The target was apolipoprotein D from Decapoda: MRFLIATCLLAAVCHGQYVKPGPCPEFTTKLDFEIPPYMGKWYEYARFTTPDQTGQTCNYAEYADNGNGTVAVHNAGLEADGTYSEIYGWVEPSDVGGALLLHLNGVPVVGDYNVLDTDYEGYASVYSCQALLGLGHVEQAWILARTPALEQNKIDAAAAAFTNFGIDVNQFMATPQENCVFP

The starting design was a 72-residue minibinder: SQAFFDQQEANSREEFDALLEYIVEEYGLDEDEREELKAKFDAIFEALMAKARIIFDGAGGNMMAVNQILGS

A model of the two together, with the target as the first chain:
């Protein structure tokens, strides 16, 4: 009874995130990840769905080497009403290749940025997972692309990076990348 | 906006409370079982909302930041 109840409870929707039971899944990042070929612009091809349905469109990220061991981050997109939204920050490497730490300007909470796979010129598979009080976790995932559209073989490779670790790719929604009007 | 965040928090609280009551009725939980489950529900909800609000406030009211940190 208690285990079944806890499982049902922790799968509930909370604030645009799916809270899932138990610890974060075990996964391996791209251990030979290299920062220089990863720099530049990445379009958000797909993201995990959120229940709030207020989803942004035309999302993209720009990464540039700060020259001090960190990477400058500019993330942007359009709100549902067409309003431009953007955020600046930086990422820094951890002791594990492909496992990076995301800092956003003004935000005291540090995010995780785990590159599961990338070919640098086409796609990147990025995963984040945060534990909640030893009871559950919240997770997010992105498929990034160098172009707004992504060839099927690259989509397949990007998805495989998640399924190799049992991460459910059915949560992905395609991020709309058409008719993007930026100020 | 602050009002937008407050509304999303209220909606999420309502969903959490409704799910708790559904489970109580569906599985016939007694009062002690209900209180134990409610404590876990409230702890998870409060931890997630507190973290989300810290991110939201730090980012100047930008929900993009909440989505990126709690999922990136």
């Amino acid at each position: 009874m208690r285990f079944l109840i806890a499982t049902c409870l922790l799968a509930a929707v909370c604030h645009g995130q799916y809270v899932k039971p138990g610890p974060c899944p075990e996964f391996t990042t791209k251990l030979d990840f290299e920062i220089p070929p990863y720099m530049g612009k990445w379009y958000e091809y797909a993201r995990f769905t959120t229940p709030d349905q207020t989803g942004q469109t035309c999302n993209y990220a720009e990464y540039a080497d700060n020259g001090n061991g960190t990477v400058a981050v500019h993330n942007a997109g359009l709100e549902a009403d067409g309003t431009y939204s953007e955020i600046y920050g930086w990422v820094e490497p951890s002791d594990v290749g492909g496992a990076l730490l995301l800092h956003l300007n003004g935000v005291p909470v540090v995010g995780d940025y785990n590159v599961l796979d990338t070919d640098y010129e086409g796609y990147a598979s990025v995963y984040s997972c945060q534990a909640l009080l030893g009871l559950g976790h919240v997770e997010q995932a992105w498929i990034l692309a160098r172009t707004p559209a992504l060839e099927q073989n690259k989509i397949d490779a990007a998805a495989a990076a998640f399924t190799n670790f049992g991460i459910d790719v059915n949560q992905f929604m395609a991020t709309p990348q058409e008719n993007c009007v930026f100020p | 906006s602050q009002a937008f965040f407050d509304q999303q928090e209220a909606n999420s609280r309502e969903e959490f409370d409704a799910l708790l009551e559904y489970i109580v009725e569906e599985y016939g939980l007694d009062e002690d079982e209900r209180e134990e489950l409610k404590a876990k529900f409230d702890a998870i909800f409060e931890a997630l909302m507190a973290k989300a609000r810290i991110i939201f406030d730090g980012a100047g009211g930008n929900m993009m930041a909440v989505n990126q940190i709690l999922g990136s």

In the starting model, binder helix 3 lay against target strands bearing Asn75, Ser85, Ile87 and Leu104. Helix 2 covered the target's Val107–Val109 loop and reached its Leu133 and Leu135, while helices 1 and 2 both met target Leu9. All structures and effects described here were computed, and none was measured. Each candidate was compared with the template, meaning the best design up to that point.

The first candidate carried Phe41Leu in helix 2, where the phenylalanine rested against target Leu9. Predicted binding was unchanged, and the template was kept. The smaller leucine only grazed Leu9, while binder helix 1 picked up contacts with target Ala12, Val13 and Cys14, which may have compensated.

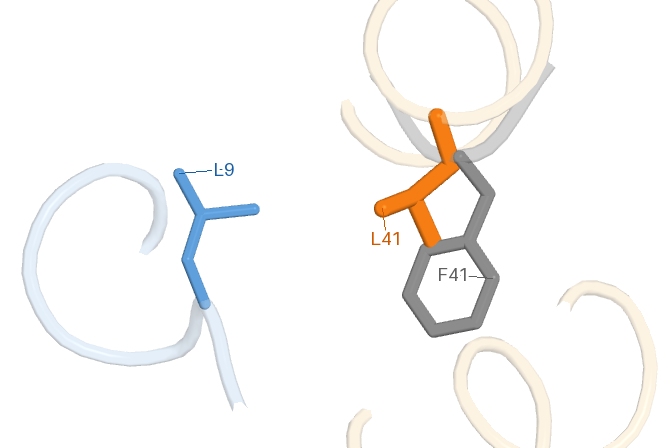
Phe41Leu beside target Leu9, with the old side chain gray, the new one orange and the target blue. Throughout, dashed lines are the polar contacts of just the one model drawn; the discussion ignores those that don't recur across predictions.

Gly71Ala altered a glycine in the binder's tail that only brushed target Gln140. It was predicted to stabilize the complex greatly, and this candidate became the template. Ala71 nestled against target Val138, Glu139 and Gln140 and formed backbone-to-backbone hydrogen bonds with Cys129 and Gln130. Alanine adds a methyl group and restricts backbone motion, so it probably both filled space and steadied the tail against the target strand.

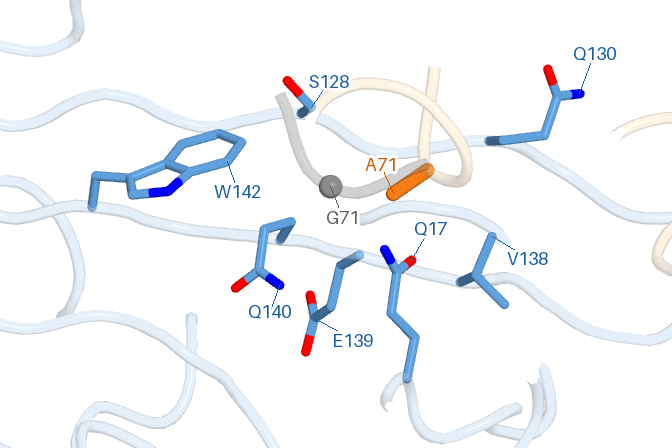
Gly71Ala among target residues including Gln130, Val138, Glu139 and Gln140.

Phe4Gln + Ser12Met changed helix 1, where Phe4 touched target Gln53, and Ser12 met target Cys14 and hydrogen-bonded to the Val13 backbone. The pair was predicted to strengthen binding, and both mutations were carried forward. The binder shifted, with Gln4 hydrogen-bonding to target Glu79, Met12 lying against target Tyr18 and Val19, and Asn11 engaging target Pro51. An amide suits a carboxylate and methionine suits a nonpolar patch, so either mutation or both could have helped.

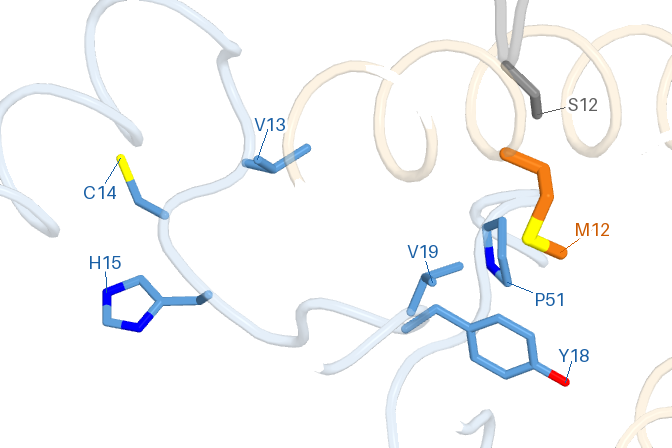
Ser12Met with target Val13, Cys14, Tyr18, Val19 and Pro51.

Met64Arg replaced a helix 3 methionine that lay across target Asn75, Ala76, Ser85 and Ile87. It was expected neither to help nor to hurt, and was not retained. Arginine formed a salt bridge with target Glu79 and hydrogen bonds with Asn59 and Ser85, but binder Asn11 and Ala71 lost hydrogen bonds. Those losses, or the cost of stripping water from a charge, may have cancelled the gains.

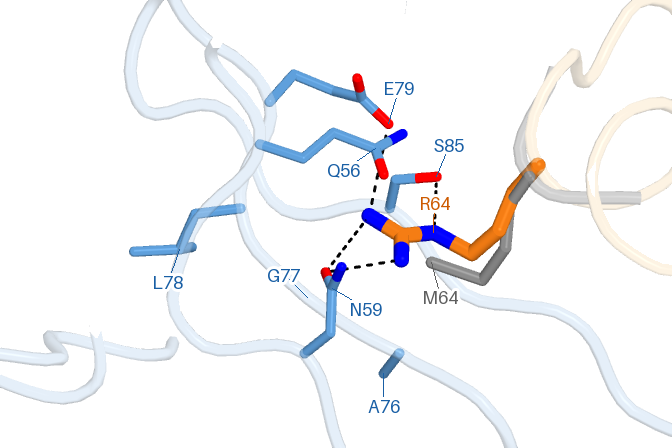
Met64Arg with target Asn59, Ala76, Glu79 and Ser85.

In Tyr22Ile, a helix 1 ring that leaned on target Pro21 gave way to a branched side chain. Predicted binding stayed about the same, as did the template. Isoleucine found no lasting partner, suggesting that the proline contact contributed little.

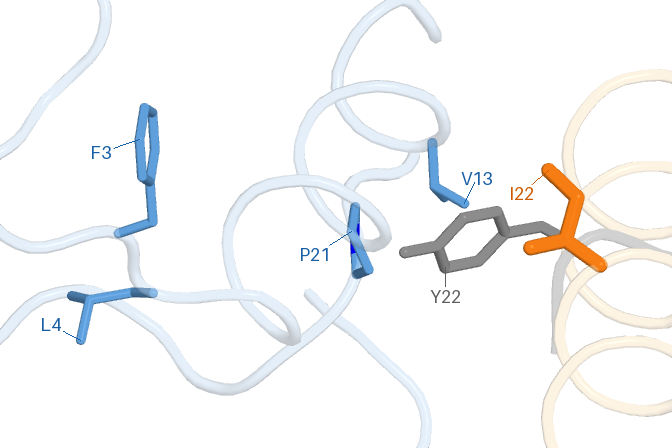
Tyr22Ile with target Phe3, Leu4, Val13 and Pro21.

Leu19Asp put a charge in helix 1 where leucine had pressed against target Lys20 and Pro21. The mutation was predicted to weaken binding sharply and was dropped. The binder moved, Asp19 hydrogen-bonded to target His15, and binder Glu15 lost its bonds to the backbone of target Tyr18 and Val19. A short carboxylate probably could not supply the nonpolar packing that held this helix in place.

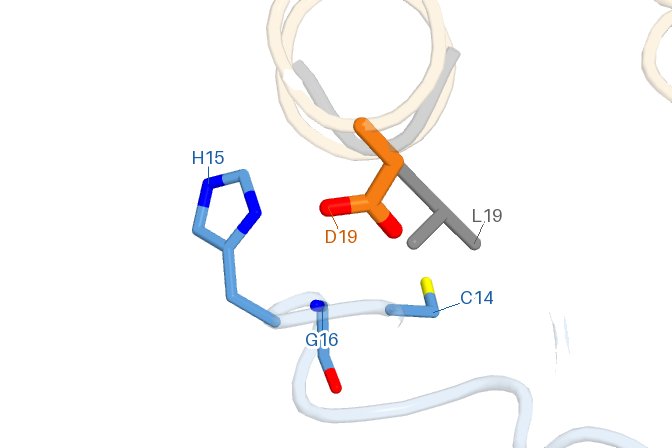
Leu19Asp with target Cys14, His15 and Gly16, the old binder overlaid on the new pose.

Met63Asn shortened a helix 3 side chain that contacted target Asp52. Predicted binding was essentially unaffected, and methionine stayed. Asparagine scarcely reached Asp52, and binder Asn62 lost its hydrogen bond to target Ser85, so neither interaction appeared decisive.

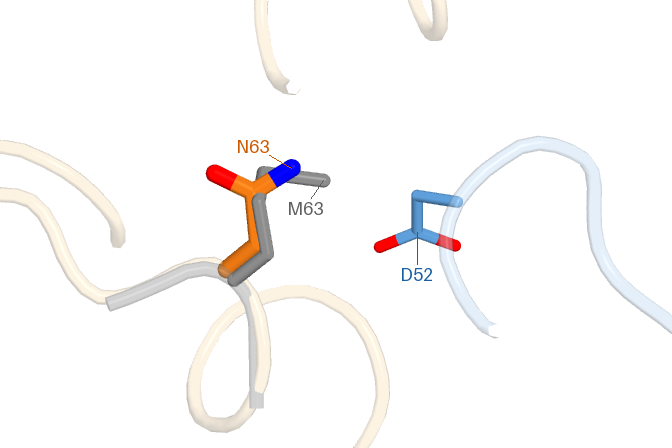
Met63Asn beside target Asp52.

Tyr22Trp enlarged the binder ring that sat against target Pro21. This was predicted to leave the complex about as stable as before, and the template stood. Tryptophan touched target Cys14 instead. Together with the isoleucine result, this suggested a position tolerant of different hydrophobic shapes.

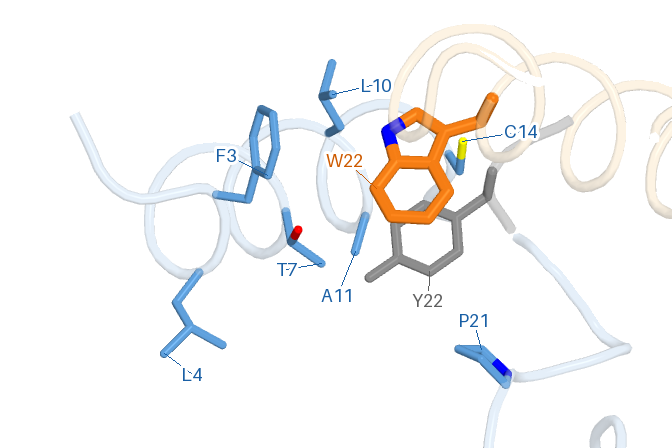
Tyr22Trp with target residues including Cys14 and Pro21.

Glu15Phe replaced a helix 1 glutamate that ran along target Gln17, Tyr18 and Val19 and hydrogen-bonded to the backbone of the latter two. Predicted binding was greatly reduced, so glutamate was kept. Phenylalanine made no stable contact, and the binder shifted. The likely reason was that a carboxylate can accept hydrogen bonds from backbone amides, an anchoring role that a phenyl ring cannot fill.

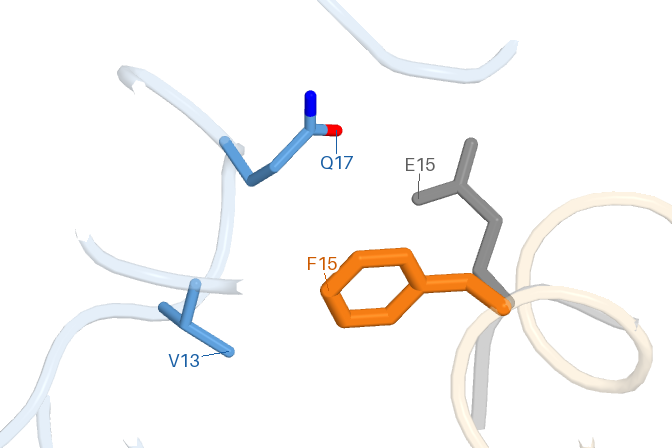
Glu15Phe with target Val13 and Gln17, the old binder overlaid on the new pose.

Tyr22Phe + Gly58Gln removed the hydroxyl from the ring beside target Pro21 and added a side chain where helix 2 skimmed target Asn105, Gly106 and Val107. The combination was expected to hurt badly and was set aside. No reliable binding arrangement emerged. The earlier tolerance at position 22 made crowding at position 58 plausible, but neither mutation was tested alone.

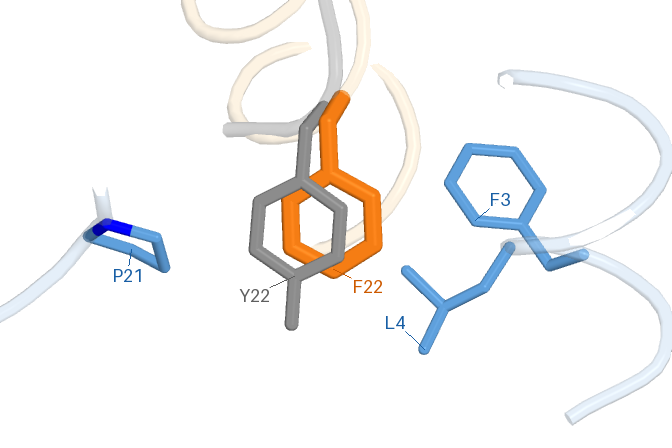
Tyr22Phe with target Phe3, Leu4 and Pro21, the candidate overlaid on the template's pose.

Asn67Tyr changed a helix 3 asparagine that touched target Thr50 and hydrogen-bonded to Asp52. It was predicted to destabilize the complex severely and went no further. In a shifted pose, tyrosine only grazed target Glu79, while binder Gln8 and Asn11 let go of target Asp52 and Pro51, respectively. The ring was probably too bulky for a spot that suited a small amide.

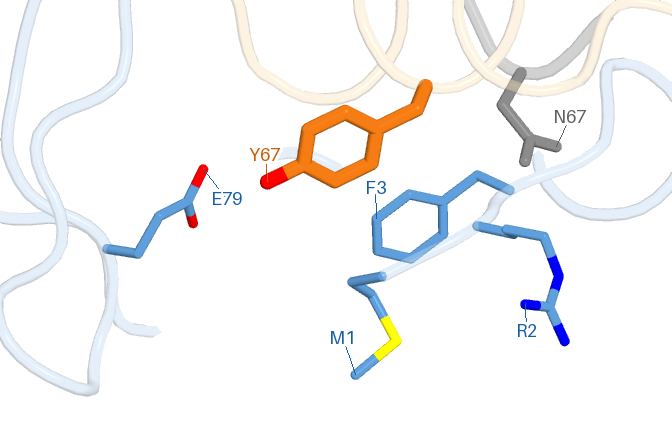
Asn67Tyr with target Met1, Arg2, Phe3 and Glu79, the old binder overlaid on the new pose.

Glu14Lys reversed the charge of a helix 1 residue that had no consistent target partner. Predicted binding was unchanged, leaving the template in place. Lysine found no partner either, so charge here seemed to matter little.

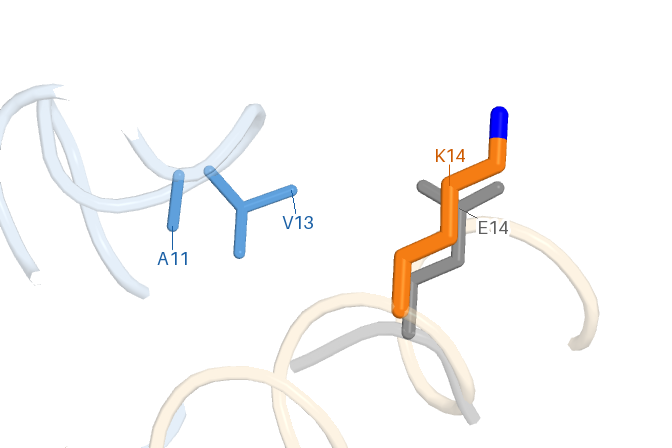
Glu14Lys with target Ala11 and Val13.

Phe41Leu was tried on the current template, in which the phenylalanine lay against target Leu135. It was predicted to boost binding and was adopted. Leucine kept that contact, while binder Glu15 gained a hydrogen bond to the target Gln17 backbone and binder Leu19 reached target Val19. The smaller side chain may have let helix 1 settle more closely in this pose. Since the same mutation had been neutral in the starting design, its value evidently depended on its surroundings.

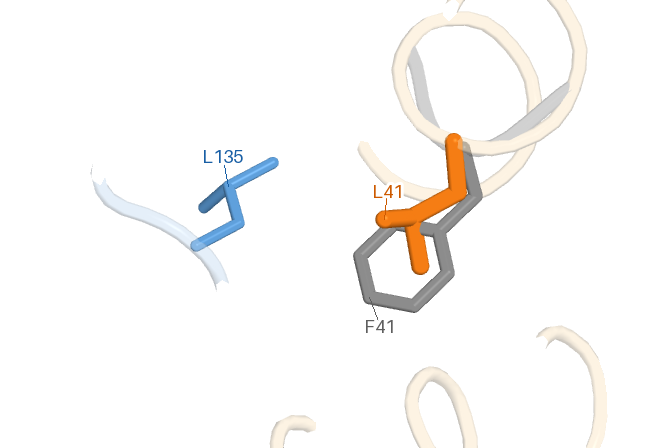
Phe41Leu beside target Leu135.

Ile23Val + Leu41Phe altered two binder residues near target Leu135, which Ile23 brushed and Leu41 rested on. The pair was predicted to diminish binding and was not kept. Neither new side chain held a target contact, and binder Glu15 lost its bond to the target Gln17 backbone. Undoing the preceding mutation could account for this, though valine's share remained unknown.

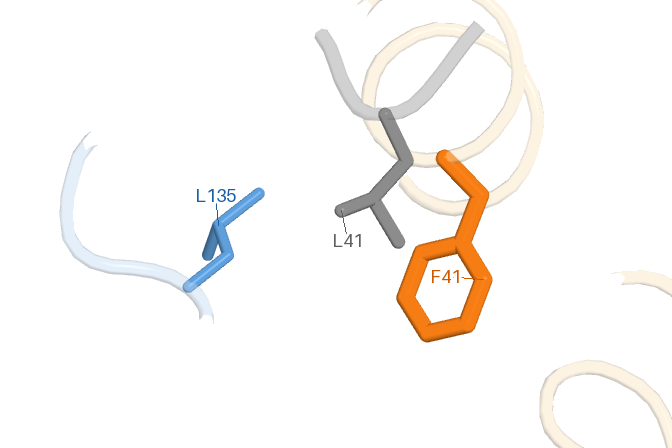
Leu41Phe beside target Leu135.

Asn67Lys + Ile69Gln changed helix 3, where Asn67 engaged target Thr50 and Asp52, and Ile69 sat among target Leu104, Val109 and Gly111. Predicted binding fell steeply, and the template was retained. The binder could not be placed with confidence, so no contacts explained the result. Lysine may have been too long for its site, glutamine too polar for the hydrophobic patch, or both.

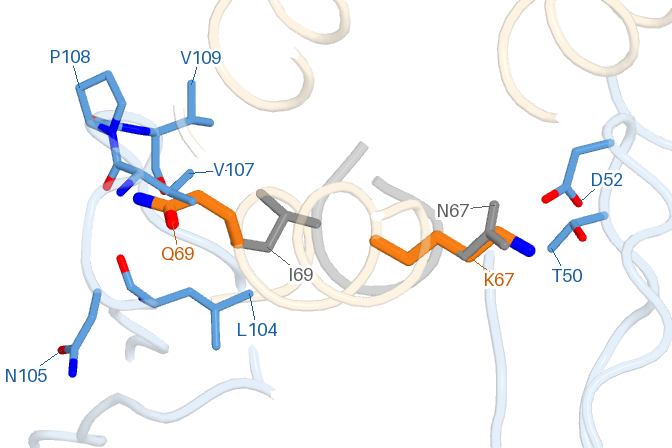
Asn67Lys + Ile69Gln with target Thr50, Asp52, Leu104 and Val109, the candidate overlaid on the template's pose.

Gly58Pro replaced the helix 2 glycine lying lightly against the target's Asn105–Val107 loop. It was predicted to weaken binding drastically and was discarded. The model gave no dependable pose. Proline can disrupt a helix, and a lack of room for larger side chains would fit both this result and the candidate containing Gly58Gln.

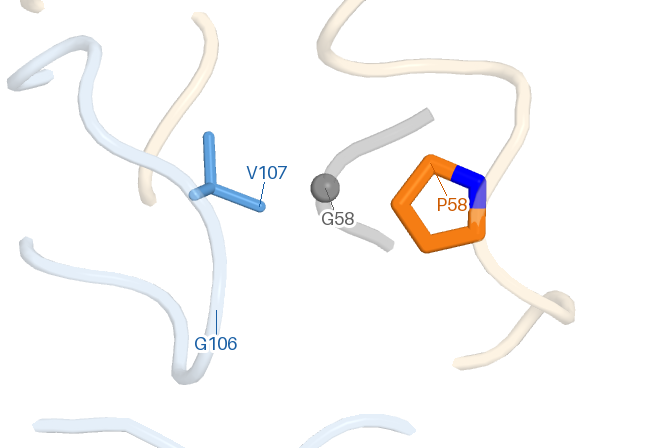
Gly58Pro with target Gly106 and Val107, the candidate overlaid on the template's pose.

Phe16Lys exchanged a helix 1 ring that bridged target Val19 and Leu132 for a charged chain. This was expected to hurt, so phenylalanine remained. Lysine barely reached Val19, and binder Leu19 lost its contact with that residue too. The nonpolar patch probably favored a broad hydrophobic face over a flexible cation.

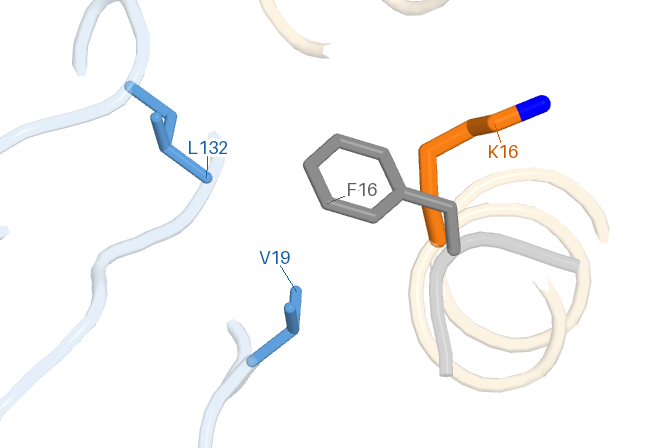
Phe16Lys with target Val19 and Leu132.

Ala59Tyr + Asn67Phe introduced rings where binder Ala59 skirted target Ile87 and Val107, and binder Asn67 met target Thr50 and Asp52. Together they were predicted to destabilize the complex greatly, and neither was kept. No trustworthy pose was found. Losing the hydrogen bond to Asp52 would fit the other results at position 67, but bulk at position 59 could also have contributed.

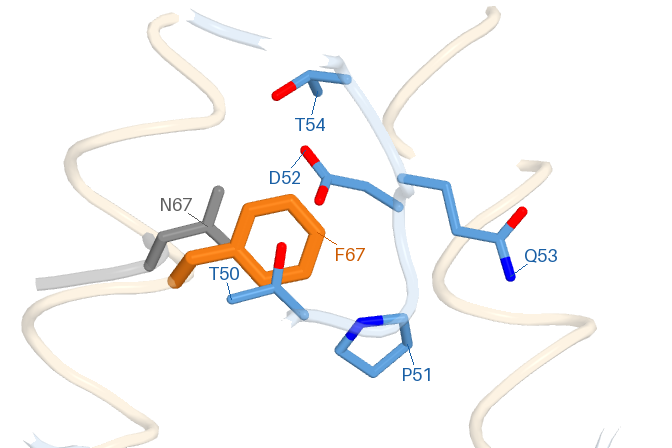
Asn67Phe with target Thr50 through Thr54, the candidate overlaid on the template's pose.

The best design overall carried Phe4Gln + Ser12Met + Phe41Leu + Gly71Ala, with a confidently modelled interface and predicted binding far stronger than at the start: SQAQFDQQEANMREEFDALLEYIVEEYGLDEDEREELKAKLDAIFEALMAKARIIFDGAGGNMMAVNQILAS

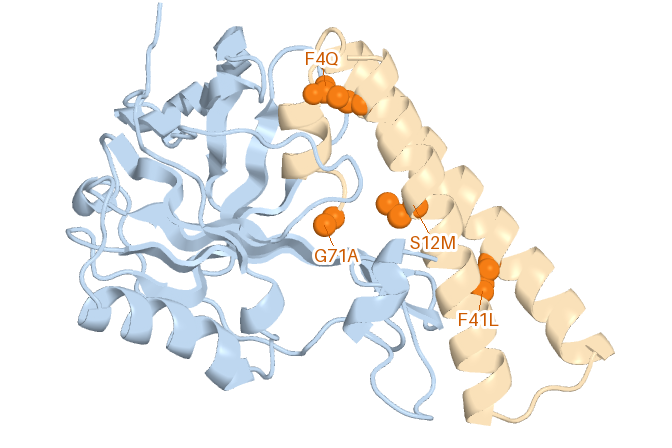
The final complex, with the target pale blue, the binder pale orange and the side chains that differ from the start as orange spheres.

The predictions favored a binder that combined hydrogen bonds to the target's backbone with nearby hydrophobic packing. In the tail, this meant a small alanine at position 71, paired with target Cys129 and Gln130. In helix 1, it meant glutamate at 15 for the backbone of target Gln17 to Val19, supported by nonpolar Phe16 and Leu19, with Gln4 and Met12 favored as a pair. Helix 2 did best with leucine at 41 against target Leu135 and glycine at 58 beside the target loop. In helix 3, the preference was for a small amide at 67 facing target Asp52, and probably a hydrophobe at 69, although that position was never changed alone.

Binder positions 14, 22, 63 and 64 accepted the single mutations tried without predicted gain, even when a salt bridge formed. The predictions argued against charges at 16 or 19, aromatic rings at 15 or 67, and proline, or perhaps any bulky residue, at 58.